# A helical minibinder against a Methanothrix RelE/StbE toxin

We begin with an 80-residue minibinder that laid its first two helices against its target, an addiction module toxin of the RelE/StbE family from Methanothrix.

Starting design: MEELREMNEIANKLSWRALVNDDEELSEVARDLKFELIILYKHPNSDEVKERVSEYIEKIKKYDEEAYEKLKSLFEEFLQ

Target: MRCIYYRVPEFDRQFIKLTRKNKALKDRFINKIDQILINPDMGEPKSHRLKGVRAVHVDPFVIAYTIIDDCIVFLYLGHHNEAYGKTEEILQKDRTIELLKEINLLYDYL

Computed backbone of the complex, before any changes:
């Protein structure tokens, strides 16, 4: 079964910003994202304020994502010093809340 | 409703391919279309969402005419 995925705008902006002049890093991000799509459970589950978020390292950067049913939502990509705080901010945005709610309803197979 | 799922898959693949290839404008348009399609699936009778989806599909034409034609055809099918 093909894994369905989405990316929030903040993730894409960071991807472009960090990789536009760094092909090696871009390839590392693409490679890691592909690994996540094959095995979404590979990310370290976070707790407390970030419960539901998983993280994978491409040092010094972190890819933060969540899983809603069988859908992967990429939330943020950034330096480990800032990534978790930014992910928390993103999760609190009205557009993100609406997206996650609508994704859950779109792919309900029960 | 199968049309919306197919359109979502097309938009999602297009957005990722564009991002990887540094086509920032196409990536943003396709991502935004993908999100509107999720909303439309939940609210299939919303004329407001239908209009936004139509607008994003038209924007894709100048970047990828093949994707535009597929999306346009599926959307017309959905509307009938």
């Amino acid at each position: 079964m093909r894994c369905i995925y989405y990316r929030v705008p903040e993730f894409d902006r960071q991807f472009i910003k960090l990789t536009r002049k760094n092909k090696a890093l871009k390839d590392r991000f693409i490679n890691k994202i592909d690994q996540i799509l094959i095995n979404p459970d590979m990310g370290e589950p976070k707790s407390h304020r970030l419960k539901g978020v998983r993280a994978v390292h491409v040092d010094p950067f972190v890819i933060a994502y969540t899983i809603i049913d069988d859908c992967i939502v990429f939330l943020y990509l950034g330096h480990h010093n800032e990534a978790y705080g930014k992910t928390e901010e993103i999760l609190q945005k009205d557009r993100t809340i609406e997206l996650l709610k609508e994704i859950n309803l779109l792919y309900d197979y029960l | 409703m199968e049309e919306l799922r197919e359109m979502n898959e097309i938009a999602n693949k297009l957005s990722w391919r564009a991002l990887v290839n540094d086509d920032e404008e196409l990536s943003e348009v396709a991502r935004d279309l993908k999100f509107e399609l999720i909303i439309l699936y939940k609210h299939p009778n919303s004329d407001e969402v239908k209009e936004r989806v139509s607008e994003y599909i038209e924007k894709i034409k100048k970047y990828d005419e093949e994707a535009y034609e597929k999306l346009k055809s599926l959307f017309e099918e959905f509307l009938q």

On the binder's first helix, Trp16, Leu19 and Val20 covered a hydrophobic patch formed by target Phe15, Ile16, Ile30 and Ile33. The second helix crossed the target strand carrying Tyr6 and reached the target helix bearing Glu102 and Leu106. Every structure here, and every gain, loss or tie, was computed rather than measured.

## Leucine 19 to glutamine, arginine 31 to serine

This first trial was predicted to weaken binding. The binder's Leu19 had rested against target Asp12, Phe15 and Ile16, while its Arg31 formed a salt bridge with that same aspartate. Losing hydrophobic cover or the charge pair could have hurt, but the variant could not be placed reliably.

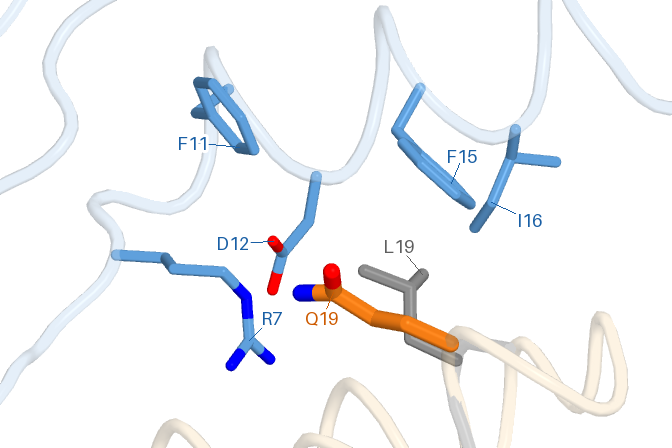
Leucine 19 to glutamine, overlaid on the earlier pose near target Phe15 and Ile16, with the old side chain gray, the new orange and the target blue. In every panel, a dashed line is a polar contact in that particular model; the text goes by what most predictions agree on, which may be fewer bonds.

## Leucine 19 to phenylalanine, glutamate 24 to aspartate

These mutations were predicted to be deleterious. Both original side chains had touched target Ile16. A ring might crowd that spot and a shorter acid might fall short of it, though with no dependable pose these remained guesses.

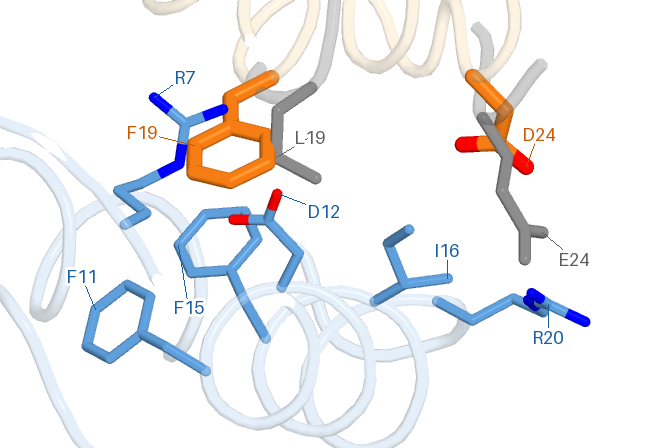
Leucine 19 to phenylalanine and glutamate 24 to aspartate, near target Phe15, Ile16 and Arg20.

## Arginine 5 to serine, aspartate 22 to glycine

The pair was predicted to strengthen binding and became the running best. Binder Arg5 had only grazed target Leu106, whereas serine settled against target Met1. The glycine, in the binder's loop, gave up a salt bridge to target Lys26. The pose shifted, bringing binder Asn8 against target Met1 and letting binder Tyr41 hydrogen-bond to that methionine's backbone. The benefit may have come from this reseating.

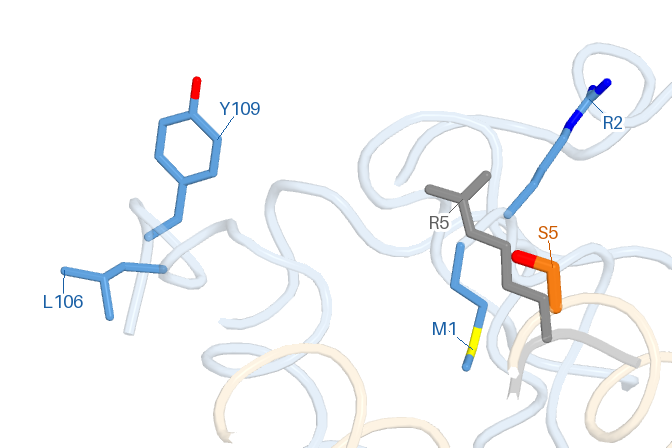
Arginine 5 to serine, with target Met1 and Leu106.

## Leucine 4 to methionine, valine 20 to phenylalanine

Here the predicted effect was about neutral, and neither mutation was kept. Binder Met4 found no lasting partner. Binder Phe20 retained valine's contacts and added target Phe15 and Ile33, but binder Trp16 lost target Phe15 and Ile30 while finding other neighbors. Perhaps the two rings merely traded places.

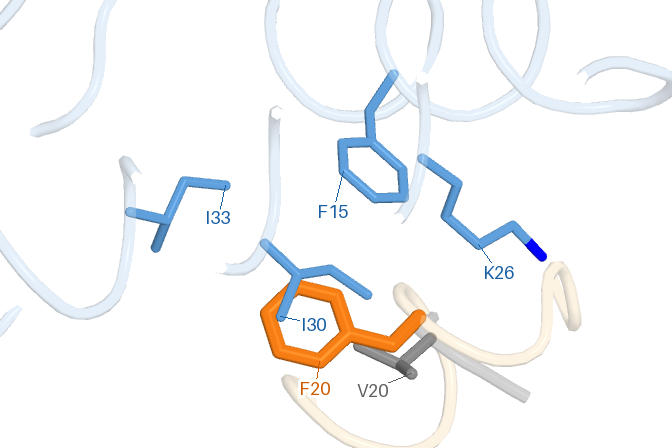
Valine 20 to phenylalanine, among target Phe15, Lys26, Ile30 and Ile33.

## Lysine 34 to arginine, histidine 43 to arginine

Binding was predicted to strengthen greatly, and both arginines were carried forward. Binder Arg34 did what lysine had done, hydrogen-bonding to the backbone of target Tyr5 and leaning on target Tyr6. Binder His43 had hardly reached target Glu102, but arginine formed a salt bridge with it. That charge pair was a plausible cause, although it was not tested alone.

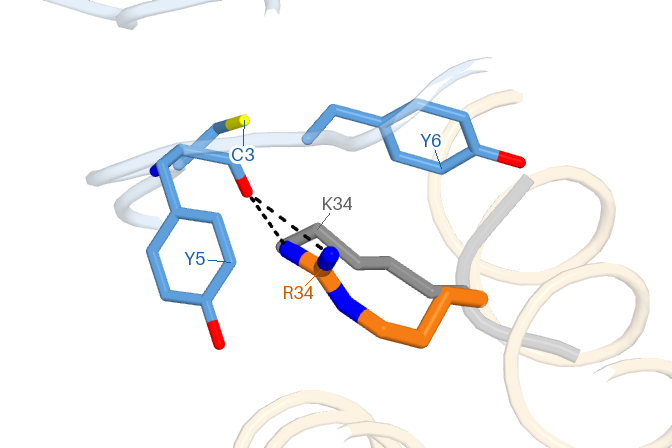
Lysine 34 to arginine, beside target Tyr5 and Tyr6.

## Leucine 19 to valine, valine 20 to methionine

This combination was predicted to weaken binding. Binder Leu19 had spanned target Arg7, Asp12, Phe15 and Ile16, and the shorter valine missed the arginine and isoleucine. Binder Met20 added no new partner, and binder Trp16 slipped off target Ile30, suggesting a more thinly covered patch.

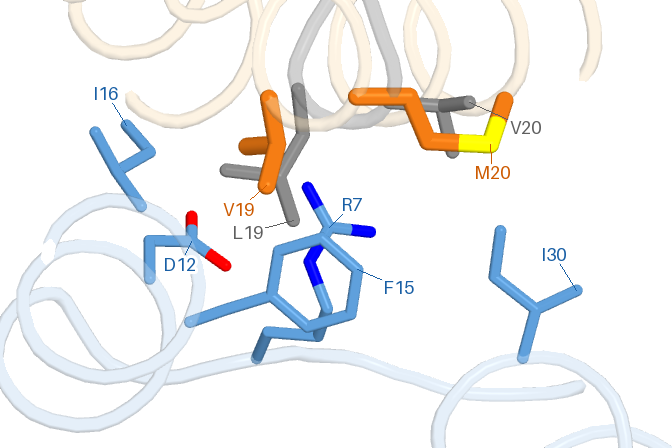
Leucine 19 to valine and valine 20 to methionine, facing target Phe15, Ile16 and Ile30.

## Asparagine 8 to aspartate, asparagine 12 to histidine

Together these were predicted to be deleterious. Yet binder Asp8 still lay against target Met1, and binder His12 preserved the hydrogen bond and packing with target Tyr5. The contacts did not explain the decline.

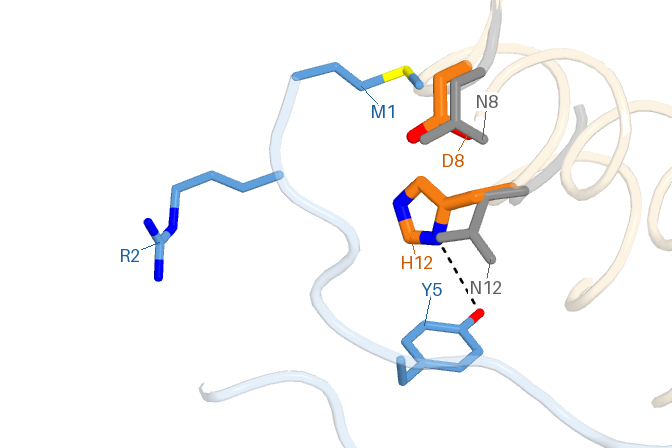
Asparagine 8 to aspartate and asparagine 12 to histidine, near target Met1 and Tyr5.

## Asparagine 8 to isoleucine, lysine 42 to valine

The prediction was for much weaker binding. Binder Ile8 let go of target Met1. Binder Lys42 had made a salt bridge with target Glu102 and hydrogen bonds to the backbone of that helix, while valine offered only nonpolar packing. Binder Tyr41 also lost its bond to target Met1. New hydrophobic contacts apparently could not repay these losses.

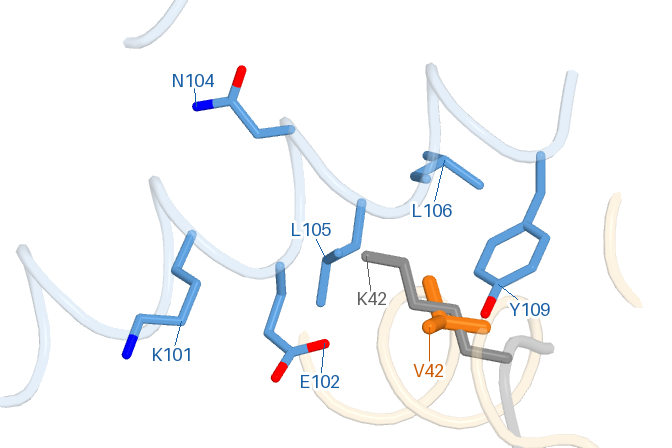
Lysine 42 to valine, by target Glu102, Leu105, Leu106 and Tyr109.

## Glutamate 24 to isoleucine, tyrosine 41 to methionine

This trial was predicted to be strongly deleterious. Binder Ile24 touched target Ile16 just as glutamate had. Binder Met41 kept target Leu106 but, lacking tyrosine's ring and hydroxyl, lost both the packing and the hydrogen bond with target Met1. Binder Asn8 left that residue too, so the hold on the target's amino terminus probably loosened.

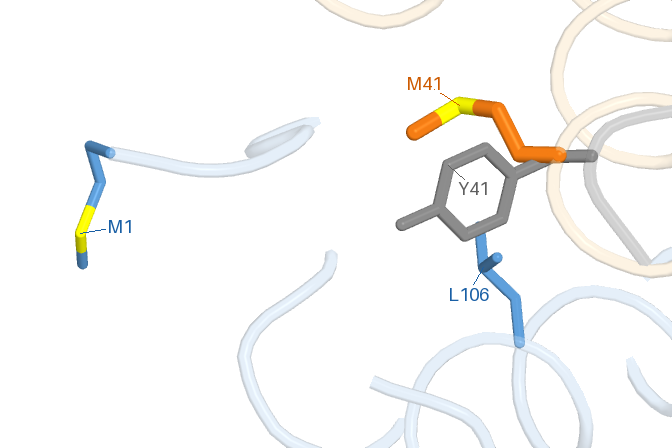
Tyrosine 41 to methionine, with target Met1 and Leu106.

## Leucine 37 to isoleucine, tyrosine 41 to leucine

These changes were predicted to weaken binding. Binder position 37 went from brushing target Met1 to having no stable contact. Binder Leu41 still touched that methionine, but could not hydrogen-bond to it and no longer reached target Leu106. Again, an aliphatic side chain seemed to do only part of tyrosine's job.

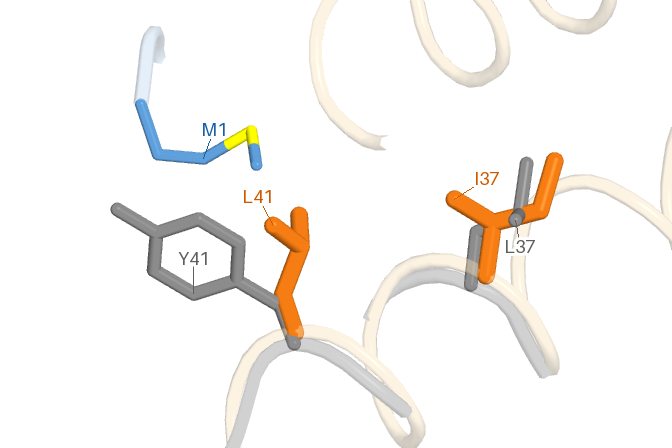
Tyrosine 41 to leucine and leucine 37 to isoleucine near target Met1, with the old binder overlaid on the new pose.

## Leucine 4 to alanine, leucine 19 to phenylalanine

A sharp weakening of binding was predicted, and no trustworthy pose emerged. Binder Leu4 had scarcely met target Met1, whereas binder Leu19 sat firmly on the hydrophobic patch. Suspicion therefore fell on the bulky phenylalanine, without proof.

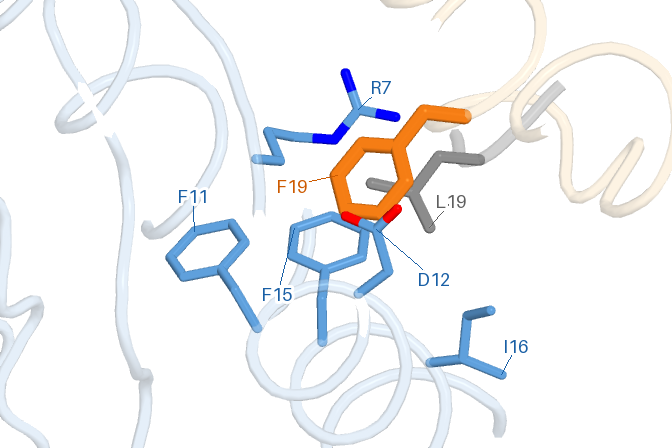
Leucine 19 to phenylalanine, near target Asp12, Phe15 and Ile16.

## Leucine 19 to alanine, arginine 31 to leucine, isoleucine 39 to histidine

The three mutations were predicted to be deleterious. Of leucine's partners, binder Ala19 kept only target Ile16. Binder Leu31 touched target Asp12 without the former salt bridge, and binder His39 exchanged packing on target Glu102 for a hydrogen bond to target Glu98. Polar contacts appeared elsewhere, but may not have offset the space alanine left.

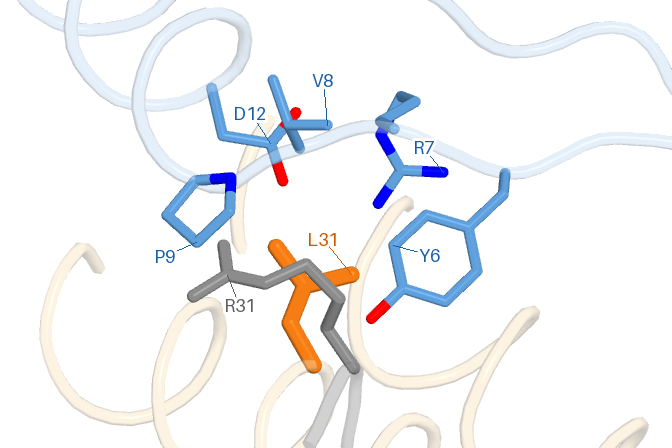
Arginine 31 to leucine, beside target Tyr6, Pro9 and Asp12.

## Asparagine 12 to histidine, arginine 31 to glycine

This pair was predicted to be highly beneficial and became the running best. Binder His12 kept asparagine's contacts with target Tyr5. Binder Gly31 surrendered target Pro9 and the salt bridge to target Asp12, and only skimmed target Tyr6.

So where was the gain? Binder Ser15 acquired a backbone hydrogen bond with target Arg7, and binder Trp16 engaged target Tyr5. Removing the long arginine may have let the binder settle better along the strand. Histidine had also appeared in a losing pair, so its own contribution stayed uncertain.

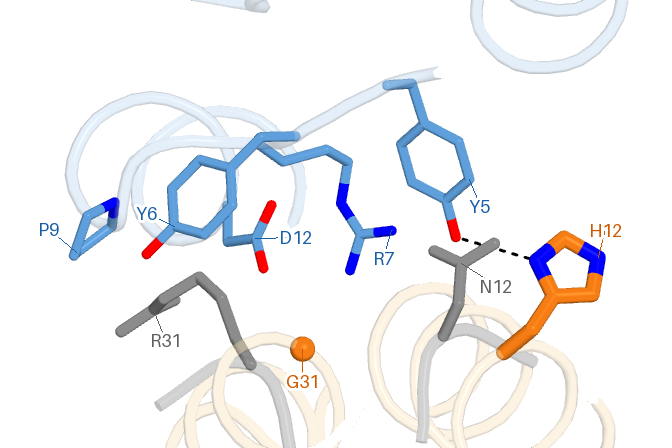
Arginine 31 to glycine and asparagine 12 to histidine, along target Tyr5, Tyr6 and Arg7.

## Asparagine 8 to aspartate, leucine 19 to valine

These mutations were predicted to weaken binding severely. Binder Asp8 stayed on target Met1, but binder Val19 again fell short of target Arg7 and Ile16. The pose moved, undoing the strand contacts that binder Ser15 and Trp16 had just gained, which may explain the size of the loss.

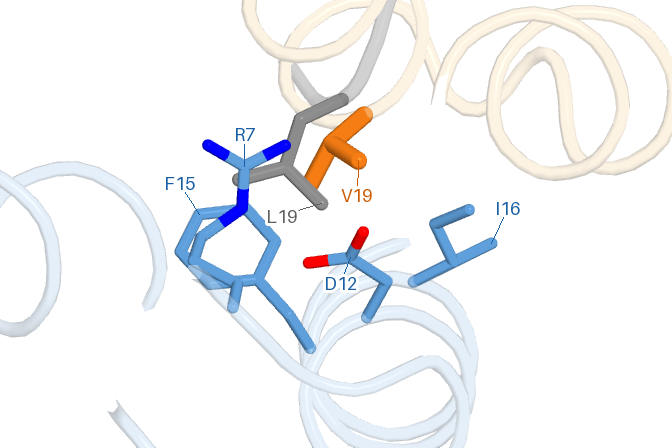
Leucine 19 to valine, with target Arg7, Asp12, Phe15 and Ile16.

## Arginine 34 to valine, isoleucine 39 to lysine, lysine 42 to asparagine

Predicted to strengthen binding, all three mutations entered the running best. Binder Val34 gave up arginine's hydrogen bond to target Tyr5 and nestled against target Tyr6. Where isoleucine had made only glancing contact, binder Lys39 formed a salt bridge with target Glu98. Binder Lys42 had by now been touching only target Leu106, whereas asparagine hydrogen-bonded to both the side chain and backbone of target Glu102. A better polar match to this acidic stretch was a likely reason.

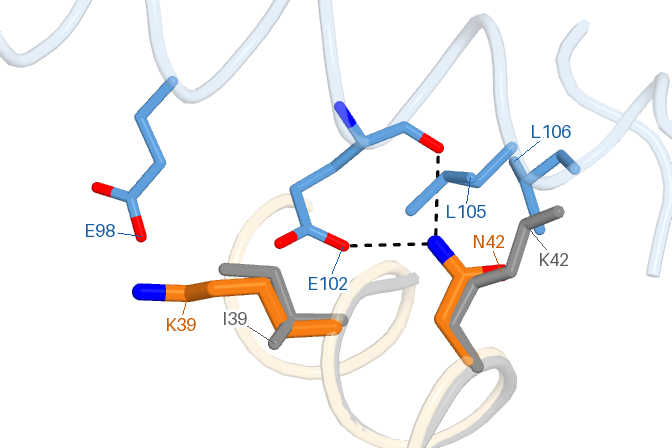
Lysine 42 to asparagine and isoleucine 39 to lysine near target Glu98 and Glu102, with the old binder overlaid on the new pose.

## Leucine 19 to alanine, phenylalanine 35 to tryptophan

The predicted effect was deleterious. Binder Ala19 once more reached only target Ile16. Binder Trp35 gained target Ile103 and a hydrogen bond to the backbone of target Arg7, but lost phenylalanine's contacts with target Arg95, Glu98 and Glu102. Either mutation could have been responsible.

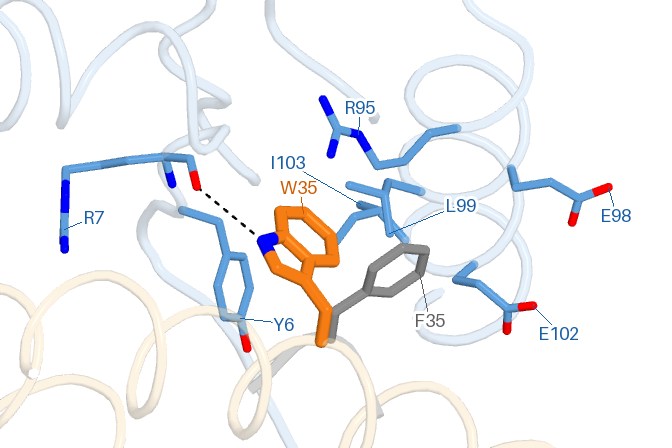
Phenylalanine 35 to tryptophan, among target Tyr6, Arg7, Leu99 and Ile103.

## The mutations carried forward

The best design overall came from the fifteenth trial and was predicted to bind far more strongly than the start. It carried Ser5, His12, Gly22, Gly31, Val34, Lys39, Asn42 and Arg43.

Final design: MEELSEMNEIAHKLSWRALVNGDEELSEVAGDLVFELIKLYNRPNSDEVKERVSEYIEKIKKYDEEAYEKLKSLFEEFLQ

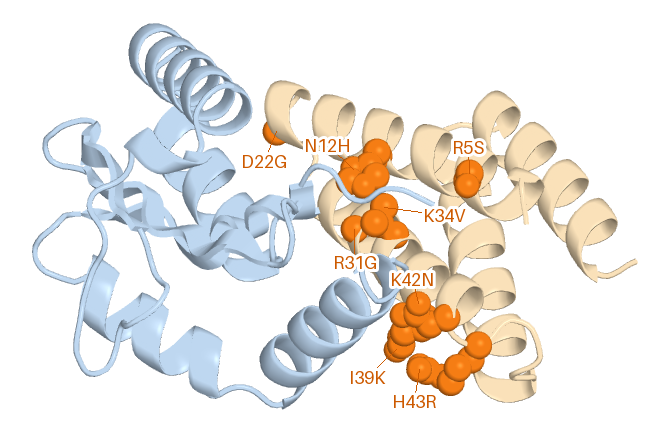
The final complex, with the target pale blue, the binder pale orange and side chains that differ from the start as orange spheres.

So what did this target want? On the binder's first helix, the predictions favored hydrophobic cover from Trp16, Leu19 and Val20, with His12 and Ser15 meeting the target strand. On the second, they favored a tiny residue at 31, Phe35 spanning target Tyr6 and Leu99, and Tyr41 both packing and hydrogen-bonding at target Met1. Opposite target Glu98 and Glu102, they favored positive charges and hydrogen-bond donors, supplied by binder Lys39, Asn42 and Arg43.

Because mutations always came in groups, these preferences remained inferences. Still, every trial that replaced binder Leu19, whether with something larger, smaller or polar, was predicted to weaken binding. The predictions likewise argued against replacing binder Asn8, putting an aliphatic residue at binder position 41, or stripping the polar group from binder position 42.